Point mutations in a nanobody modeled against a YwqK family antitoxin

The target was a toxin-antitoxin system YwqK family antitoxin from Rhodospirillales, possibly a single domain of it.

Target sequence: MGLFEWIVLGQIMLLLYASNHITKQLGFIFEKLNEQTPIISIEDLVEREGLKYVKFTDIPLTGPAEGKDEDGFFVKRNYKDGKLNGVYEYYDNKGQLDSKRTYRNGELV

Starting nanobody (VHH), numbered sequentially like the target: QVQLQESGGGLVQAGGSLRLSCAASGYTVSTGIMGWYRQAPGKEREFVAAIFRRGNTDYADSVKGRFTISRDNAKNTVYLQMNSLKPEDTAVYYCAAENEEISKIDYWGQGTQVTVSS

Modelled complex:
């Protein structure tokens, strides 16, 4: 293997290293953007045909929402495709966690 | 099947006191959120008081300092102590309980009348 081939292999290895570094940086940036995602208020949700939507939208909600429920209790809910999916937390009037539930596809697990 | 039975309502003079009781069957009073709601003639049902699973309590502003919600887990009963009653407290009082499967207040008693005269 001559000098030219060693130089080409070195350049390929640098490109693979740079690609891996960029991929890691993109993963870090995505994680930070996800942390800044706005929390959807329960008050902005509407129900259509058994699914939850953010008002004035036509795509079923996927993601977290929080706020006072229809009974006046502060809750944190997680949705997937408009149905409860994941952790559901009730909070008392002092902001302390009162109870924690898990849902899958709209049903208590 | 869940049943909530209120008692202790009646006629009382303004400034007086009453204690409402809510005996539960088919439901353990410490397993979910329980509370009291009231409905006056021609008005919507309104929140009065709640007791959470951990024992913390919450009240409507109109009753804070006058009403106290409590529970007795051994008797499976929730209470509403109502002091310094006013004519505007006149209503049918309902005991209510959370249905954990749907995470909503879903179980209701038949109601007990409280009438506060001048």
């Amino acid at each position: 293997m001559g000098l030219f081939e060693w130089i080409v292999l070195g350049q390929i290895m640098l490109l693979l290293y740079a690609s891996n570094h960029i991929t890691k940086q993109l993963g870090f940036i995505f994680e930070k953007l996800n942390e800044q995602t706005p929390i959807i208020s329960i008050e902005d949700l509407v129900e259509r045909e058994g699914l939850k939507y953010v008002k004035f939208t036509d795509i079923p909600l996927t993601g977290p929402a929080e706020g006072k429920d229809e009974d006046g209790f502060f809750v944190k809910r997680n949705y997937k495709d408009g149905k409860l999916n994941g952790v559901y937390e009730y909070y008392d009037n002092k902001g302390q966690l009162d109870s924690k539930r898990t849902y899958r596809n709209g049903e208590l697990v | 099947q869940v049943q909530l039975q209120e008692s202790g309502g009646g006629l009382v003079q303004a400034g007086g006191s009453l204690r409402l009781s809510c005996a539960a069957s088919g439901y353990t009073v410490s397993t979910g959120i329980m509370g009291w709601y009231r409905q006056a003639p021609g008005k919507e049902r309104e929140f009065v008081a709640a007791i959470f699973r951990r024992g913390n309590t919450d009240y409507a502003d109109s009753v804070k300092g006058r009403f106290t919600i409590s529970r007795d887990n051994a008797k499976n009963t929730v209470y509403l102590q109502m002091n310094s009653l006013k004519p505007e407290d006149t209503a049918v009082y309902y005991c209510a309980a959370e249905n954990e499967e749907i995470s909503k207040i879903d179980y209701w008693g038949q109601g007990t009348q409280v009438t506060v005269s001048s």

All structures and effects on binding described here were computed, and none has been tested experimentally.

Variant 1. Binder Ile105, in CDR3, was mutated to Met. Its original contacts were unknown, since the starting design could not be placed reliably on the target. The variant was predicted to bind better and became the parent sequence, the reference for later variants until replaced. Met105 lay against target Asp71 and Phe73 and hydrogen-bonded to Asp71 through its backbone. A flexible, unbranched side chain probably fitted here more easily than beta-branched isoleucine.

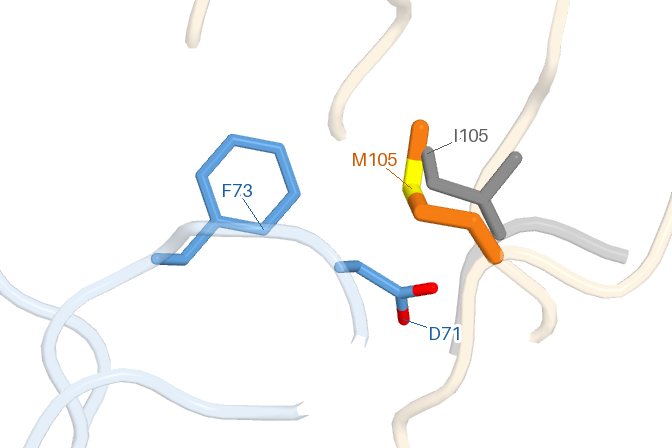
Ile105 to Met beside target Asp71 and Phe73, with the old side chain gray, the new one orange and target residues blue. Here and below, any dashes link polar atoms that lie close in one sampled model; the text goes by what most predictions agree on, which may be fewer bonds.

Variant 2. Binder Glu101 (CDR3), whose backbone hydrogen-bonded to target Tyr103, was mutated to Lys. The modeled interface became much weaker, and the parent sequence was kept. No dependable binding arrangement emerged. A backbone bond alone did not explain this sensitivity, although the added positive charge may have been unfavorable near target Arg101.

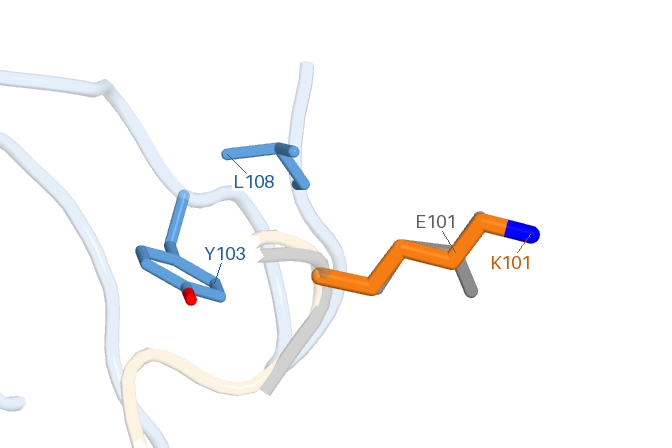
Glu101 to Lys, overlaid on the parent pose, with target Tyr103 and Leu108.

Variant 3. Binder Ile33 (CDR1), which rested against target Phe73 and Tyr90, was mutated to Leu. Relative to the parent sequence, this gave a better predicted binder, and Leu33 was carried forward. It touched the same rings, while new hydrogen bonds joined the binder's Arg54 backbone to target Asp98 and binder Glu98 to target Tyr90. Moving the side-chain branch outward may have seated the neighboring loops better.

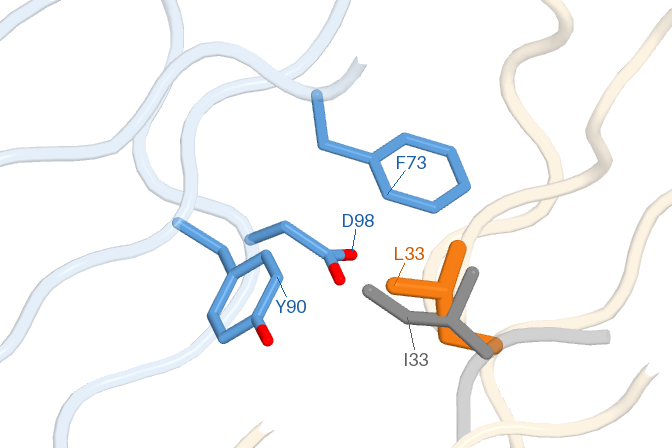
Ile33 to Leu with target Phe73, Tyr90 and Asp98.

Variant 4. Binder Asp58 (CDR2), in contact with target Asn93, was mutated to Asn. The mutation was computed to be roughly neutral for binding and was not retained. Asn58 preserved the contact, and binder Phe52 additionally reached target Tyr91. The negative charge appeared dispensable when size and shape were conserved.

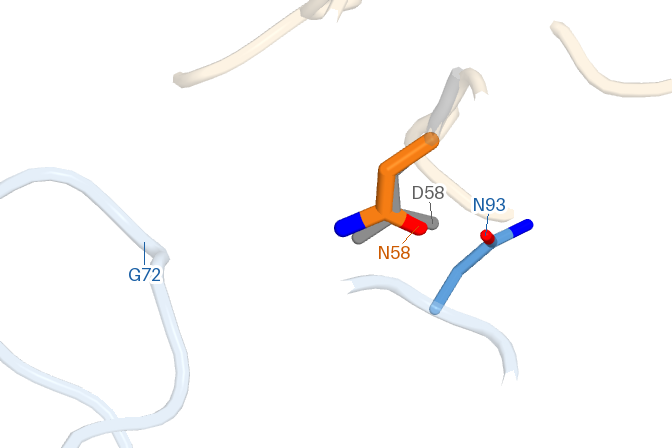
Asp58 to Asn with target Gly72 and Asn93.

Variant 5. The same binder residue, Asp58, beside target Asn93, was mutated to His. This appeared to hurt predicted binding severely, so Asp58 stayed. The variant could not be positioned with confidence. Since neutral asparagine had been tolerated, the bulk of the imidazole ring was a likelier cause than the lost charge.

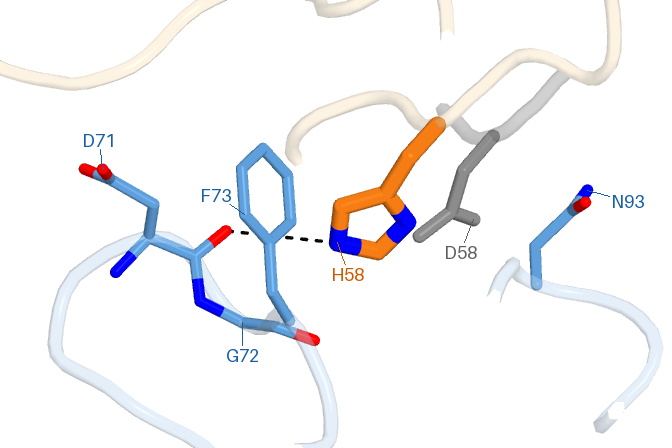
Asp58 to His with target Asp71, Gly72, Phe73 and Asn93.

Variant 6. Binder Arg53 (CDR2) was mutated to Glu. The arginine had lain against target Asp98 and Ser99, forming a salt bridge and backbone hydrogen bond with the former and a hydrogen bond with the latter, close to the like charge of target Arg101. Estimated affinity fell below that of the parent sequence, which was retained. Glu53 paired with target Arg101, but its Asp98 contacts vanished, as did backbone bonds from binder Arg54 and Thr57 to the target. Repulsion from target Asp98 may have displaced the loop.

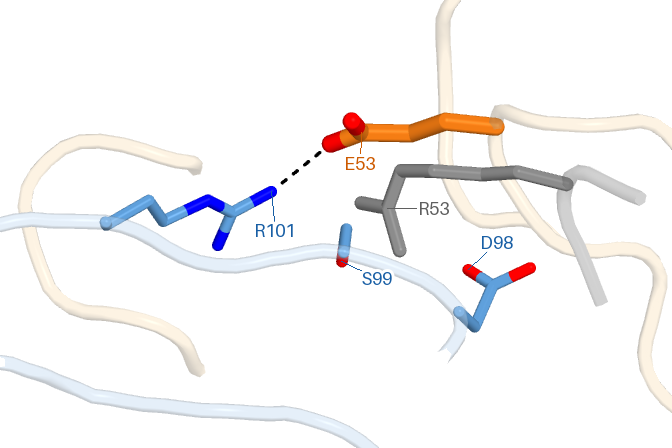
Arg53 to Glu with target Asp98, Ser99 and Arg101.

Variant 7. Binder Met105, which contacted target Asp71 and Phe73, was mutated to Tyr. The variant was predicted to bind far worse and was discarded. Modeling gave no reliable complex, suggesting that a broad, rigid ring could not occupy the space that suited methionine.

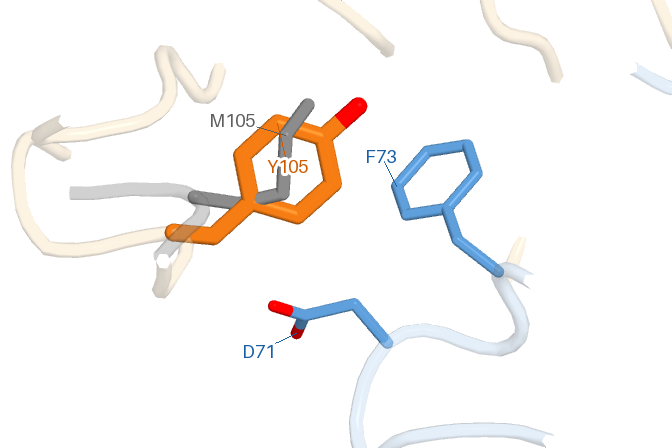
Met105 to Tyr with target Asp71 and Phe73.

Variant 8. Binder Arg53, salt-bridged to target Asp98 and hydrogen-bonded to target Ser99, was mutated to Val. The modeled interface became neither appreciably stronger nor weaker, and Arg53 was kept. Val53 retained the backbone bond to target Asp98 and the packing against Ser99, although binder Phe47 and Ser103 lost contacts with target Phe73 and Arg101, respectively. The salt bridge thus seemed expendable, perhaps because repulsion from target Arg101 disappeared with it.

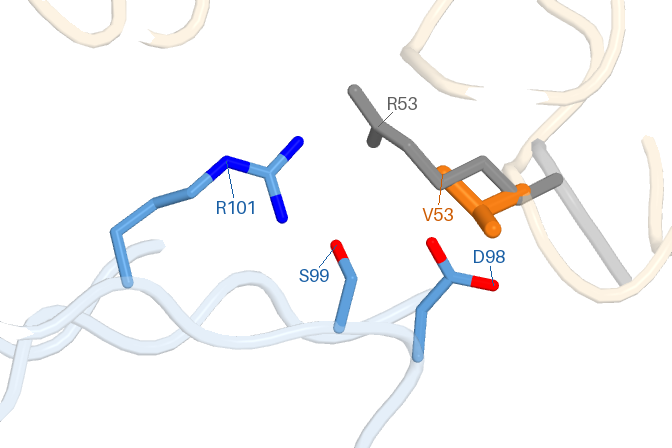
Arg53 to Val with target Asp98, Ser99 and Arg101.

Variant 9. Binder Ile102 (CDR3), which only grazed target Tyr103, was mutated to Thr. This produced a poorer predicted binder than the parent sequence and was not adopted. Thr102 made the same marginal contact, so the contacts did not account for the decline.

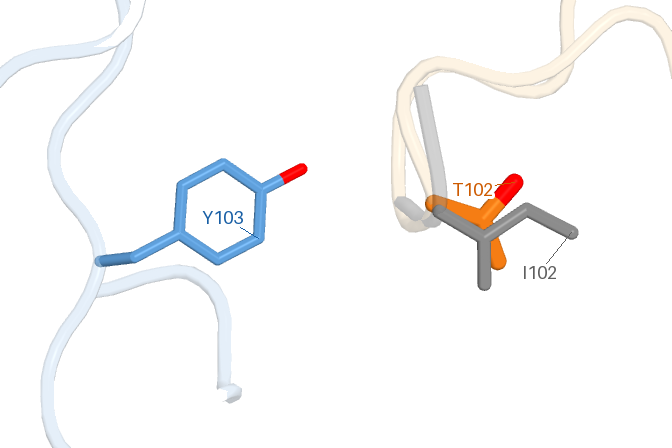
Ile102 to Thr with target Tyr103.

Variant 10. Binder Glu98 (CDR3) was mutated to Gln. The glutamate had packed against and hydrogen-bonded to target Tyr90 and formed a salt bridge with target Arg101. The mutation was a predicted loss for binding, and Glu98 remained. Gln98 kept the Tyr90 contacts but offered Arg101 only a hydrogen bond. With shape nearly unchanged, the missing charge was the probable cause.

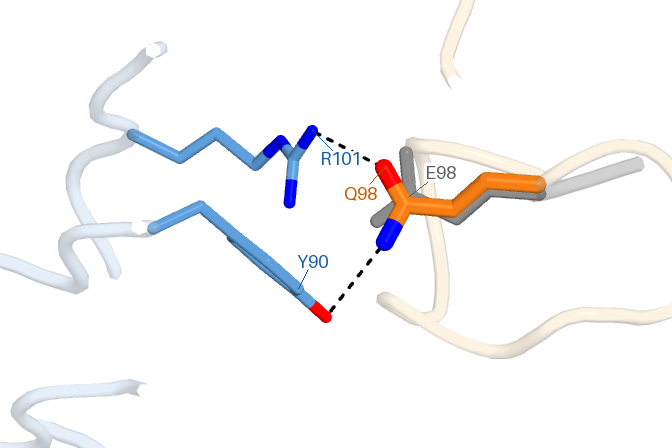
Glu98 to Gln with target Tyr90 and Arg101.

Variant 11. Binder Met105, adjoining target Asp71 and Phe73, was mutated to Ser. This appeared highly detrimental to predicted binding, and the parent sequence stood. The variant had no well-defined placement. Serine was presumably too short and polar to cover the target's phenyl ring; with the isoleucine and tyrosine results, this suggested a need for both reach and flexibility.

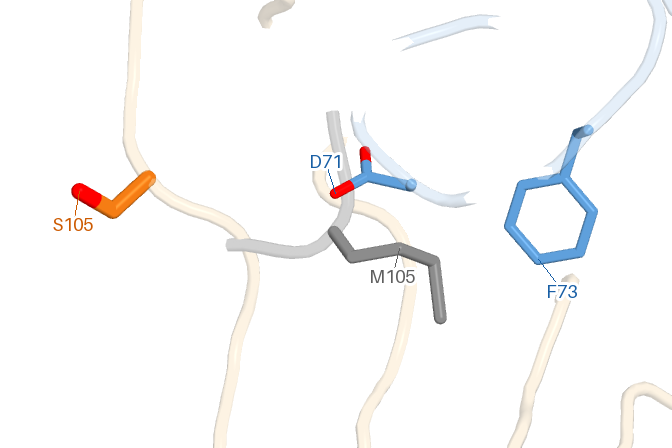
Met105 to Ser, overlaid on the parent pose, with target Asp71 and Phe73.

Variant 12. Binder Leu33, set against target Phe73 and Tyr90, was mutated to Thr. Affinity was estimated to be far below that of the parent sequence, so Leu33 was kept. No trustworthy pose was obtained. Smaller and more polar than leucine or isoleucine, threonine probably left the two aromatic rings poorly covered.

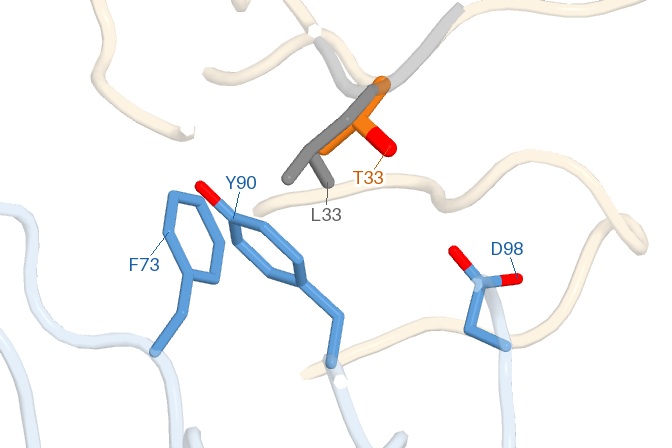
Leu33 to Thr, overlaid on the parent pose, with target Phe73, Tyr90 and Asp98.

Variant 13. Binder Phe52 (CDR2), which contacted target Phe73, Asp92 and Asp98, was mutated to Pro. The variant was predicted to bind much more weakly and was dropped. Its position on the target was unresolved. Proline removed a large packing surface and constrained the backbone, and either effect could have disrupted CDR2.

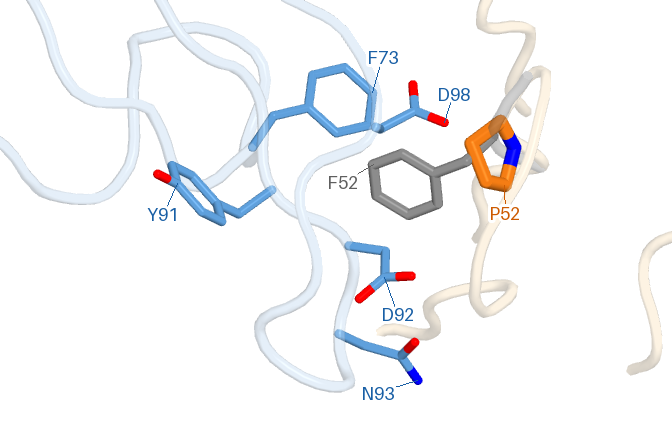
Phe52 to Pro, overlaid on the parent pose, with target Phe73, Asp92 and Asp98.

Variant 14. Binder Arg54 (CDR2) was mutated to Asn. The arginine had hydrogen-bonded to the backbone of target Leu97, lain against target Asp98 and bonded to it through its own backbone. The modeled interface became stronger, and this variant became the parent sequence. Asn54 exchanged those contacts for a hydrogen bond to target Asp92, against which binder Asn56 no longer packed. A short amide may have suited this loop better, though the contacts alone did not explain the gain.

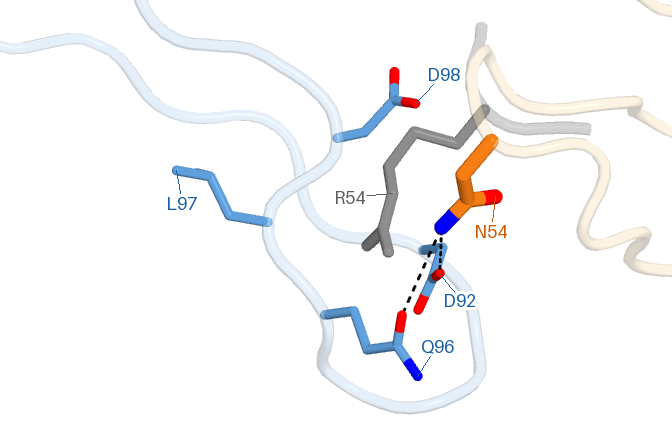
Arg54 to Asn with target Asp92, Leu97 and Asp98.

Variant 15. Binder Phe52, touching target Phe73, Asp92 and Asp98, was mutated to Leu. The result was a poorer predicted binder than the parent sequence and was set aside. Leu52 reached both aspartates but not Phe73. Binder Phe47 also left that ring, and binder Arg53 lost its salt bridge, despite new hydrogen bonds from binder Asn54 and Asp58. As with proline, the missing aromatic packing probably mattered.

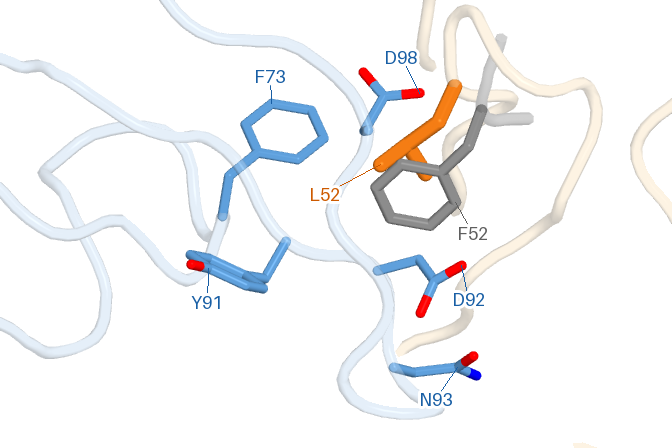
Phe52 to Leu with target Phe73, Asp92 and Asp98.

Variant 16. Binder Ser103 (CDR3) was mutated to Pro. The serine had lain against target Tyr88 and Tyr90 and hydrogen-bonded to target Arg101, Tyr103 and, through its backbone, Tyr90. The mutation was computed to be about neutral, and Ser103 was retained. Pro103 nestled against target Leu84, Tyr88 and Tyr103, while nearby CDR3 backbone bonds rearranged. Nonpolar packing apparently offset the lost hydrogen bonds.

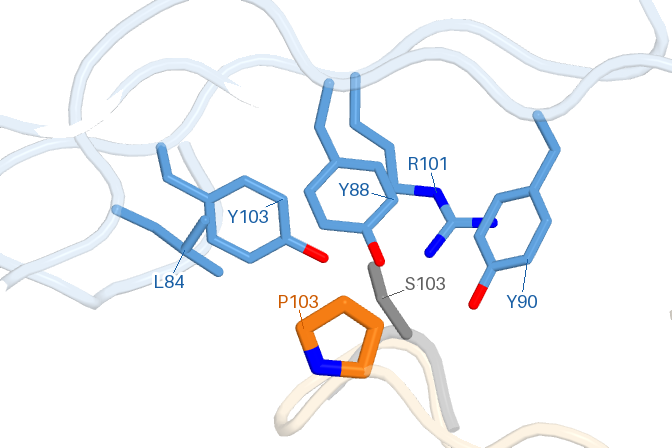
Ser103 to Pro with target Leu84, Tyr88, Tyr90, Arg101 and Tyr103.

Variant 17. Binder Glu98, which engaged target Tyr90 and Arg101, was mutated to Asp. This appeared to impair predicted binding and was not carried forward. Asp98 of the binder kept the hydrogen bond and salt bridge but no longer packed against Tyr90, and the backbone of binder Glu100 switched from target Arg101 to Tyr103. Together with the glutamine result, this implied that both length and charge mattered.

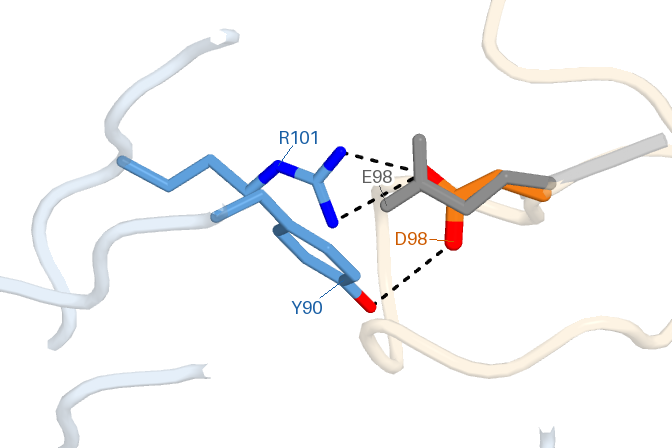
Glu98 to Asp with target Tyr90 and Arg101.

Variant 18. Binder Lys104 (CDR3), in marginal contact with target Glu70, Asp71 and Tyr90, was mutated to Leu. Estimated affinity was lower than that of the parent sequence, which was kept. Leu104 only brushed target Asp71 and Tyr90. Loss of longer-range attraction to the two acidic residues was a possible reason, although lysine had formed no salt bridge.

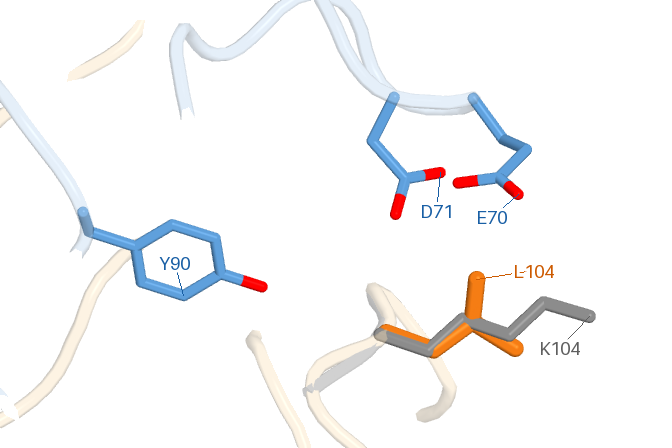
Lys104 to Leu with target Glu70, Asp71 and Tyr90.

Variant 14 was the best design overall, combining Ile105 to Met, Ile33 to Leu and Arg54 to Asn. It was predicted to bind far better than the starting design, with moderate confidence in the modeled interface.

Final sequence: QVQLQESGGGLVQAGGSLRLSCAASGYTVSTGLMGWYRQAPGKEREFVAAIFRNGNTDYADSVKGRFTISRDNAKNTVYLQMNSLKPEDTAVYYCAAENEEISKMDYWGQGTQVTVSS

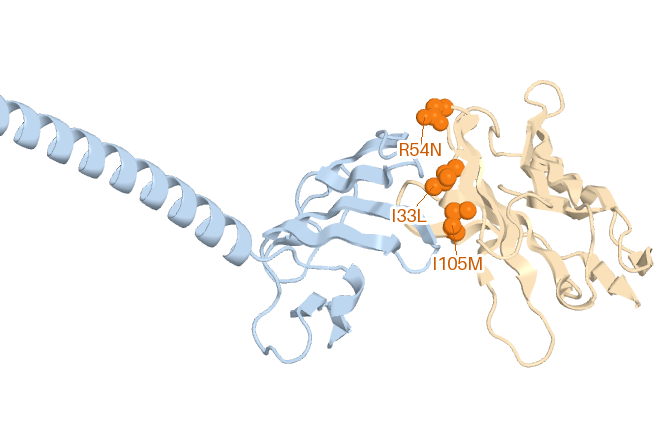
The final complex, with the target pale blue, the binder pale orange and side chains differing from the start as orange spheres.

The predictions favored nonpolar coverage of target Phe73 and Tyr90, with leucine at binder position 33, an aromatic ring at 52 and flexible methionine at 105, alongside framework Phe47. Target Tyr90 and Arg101 were best met by a full-length glutamate at binder position 98. Near target Asp92 and Asn93, the models favored compact polar side chains: asparagine at binder position 54, and aspartate or asparagine at 58. Binder positions 53 and 103 were more permissive, accepting valine and proline, respectively. In the binder, the predictions argued most strongly against small polar residues at 33 or 105, bulky rings at 58 or 105, proline at 52 and lysine at 101. They also disfavored an acid at 53, beside target Asp98, and supported keeping binder Ile102 and Lys104 despite their slight contacts.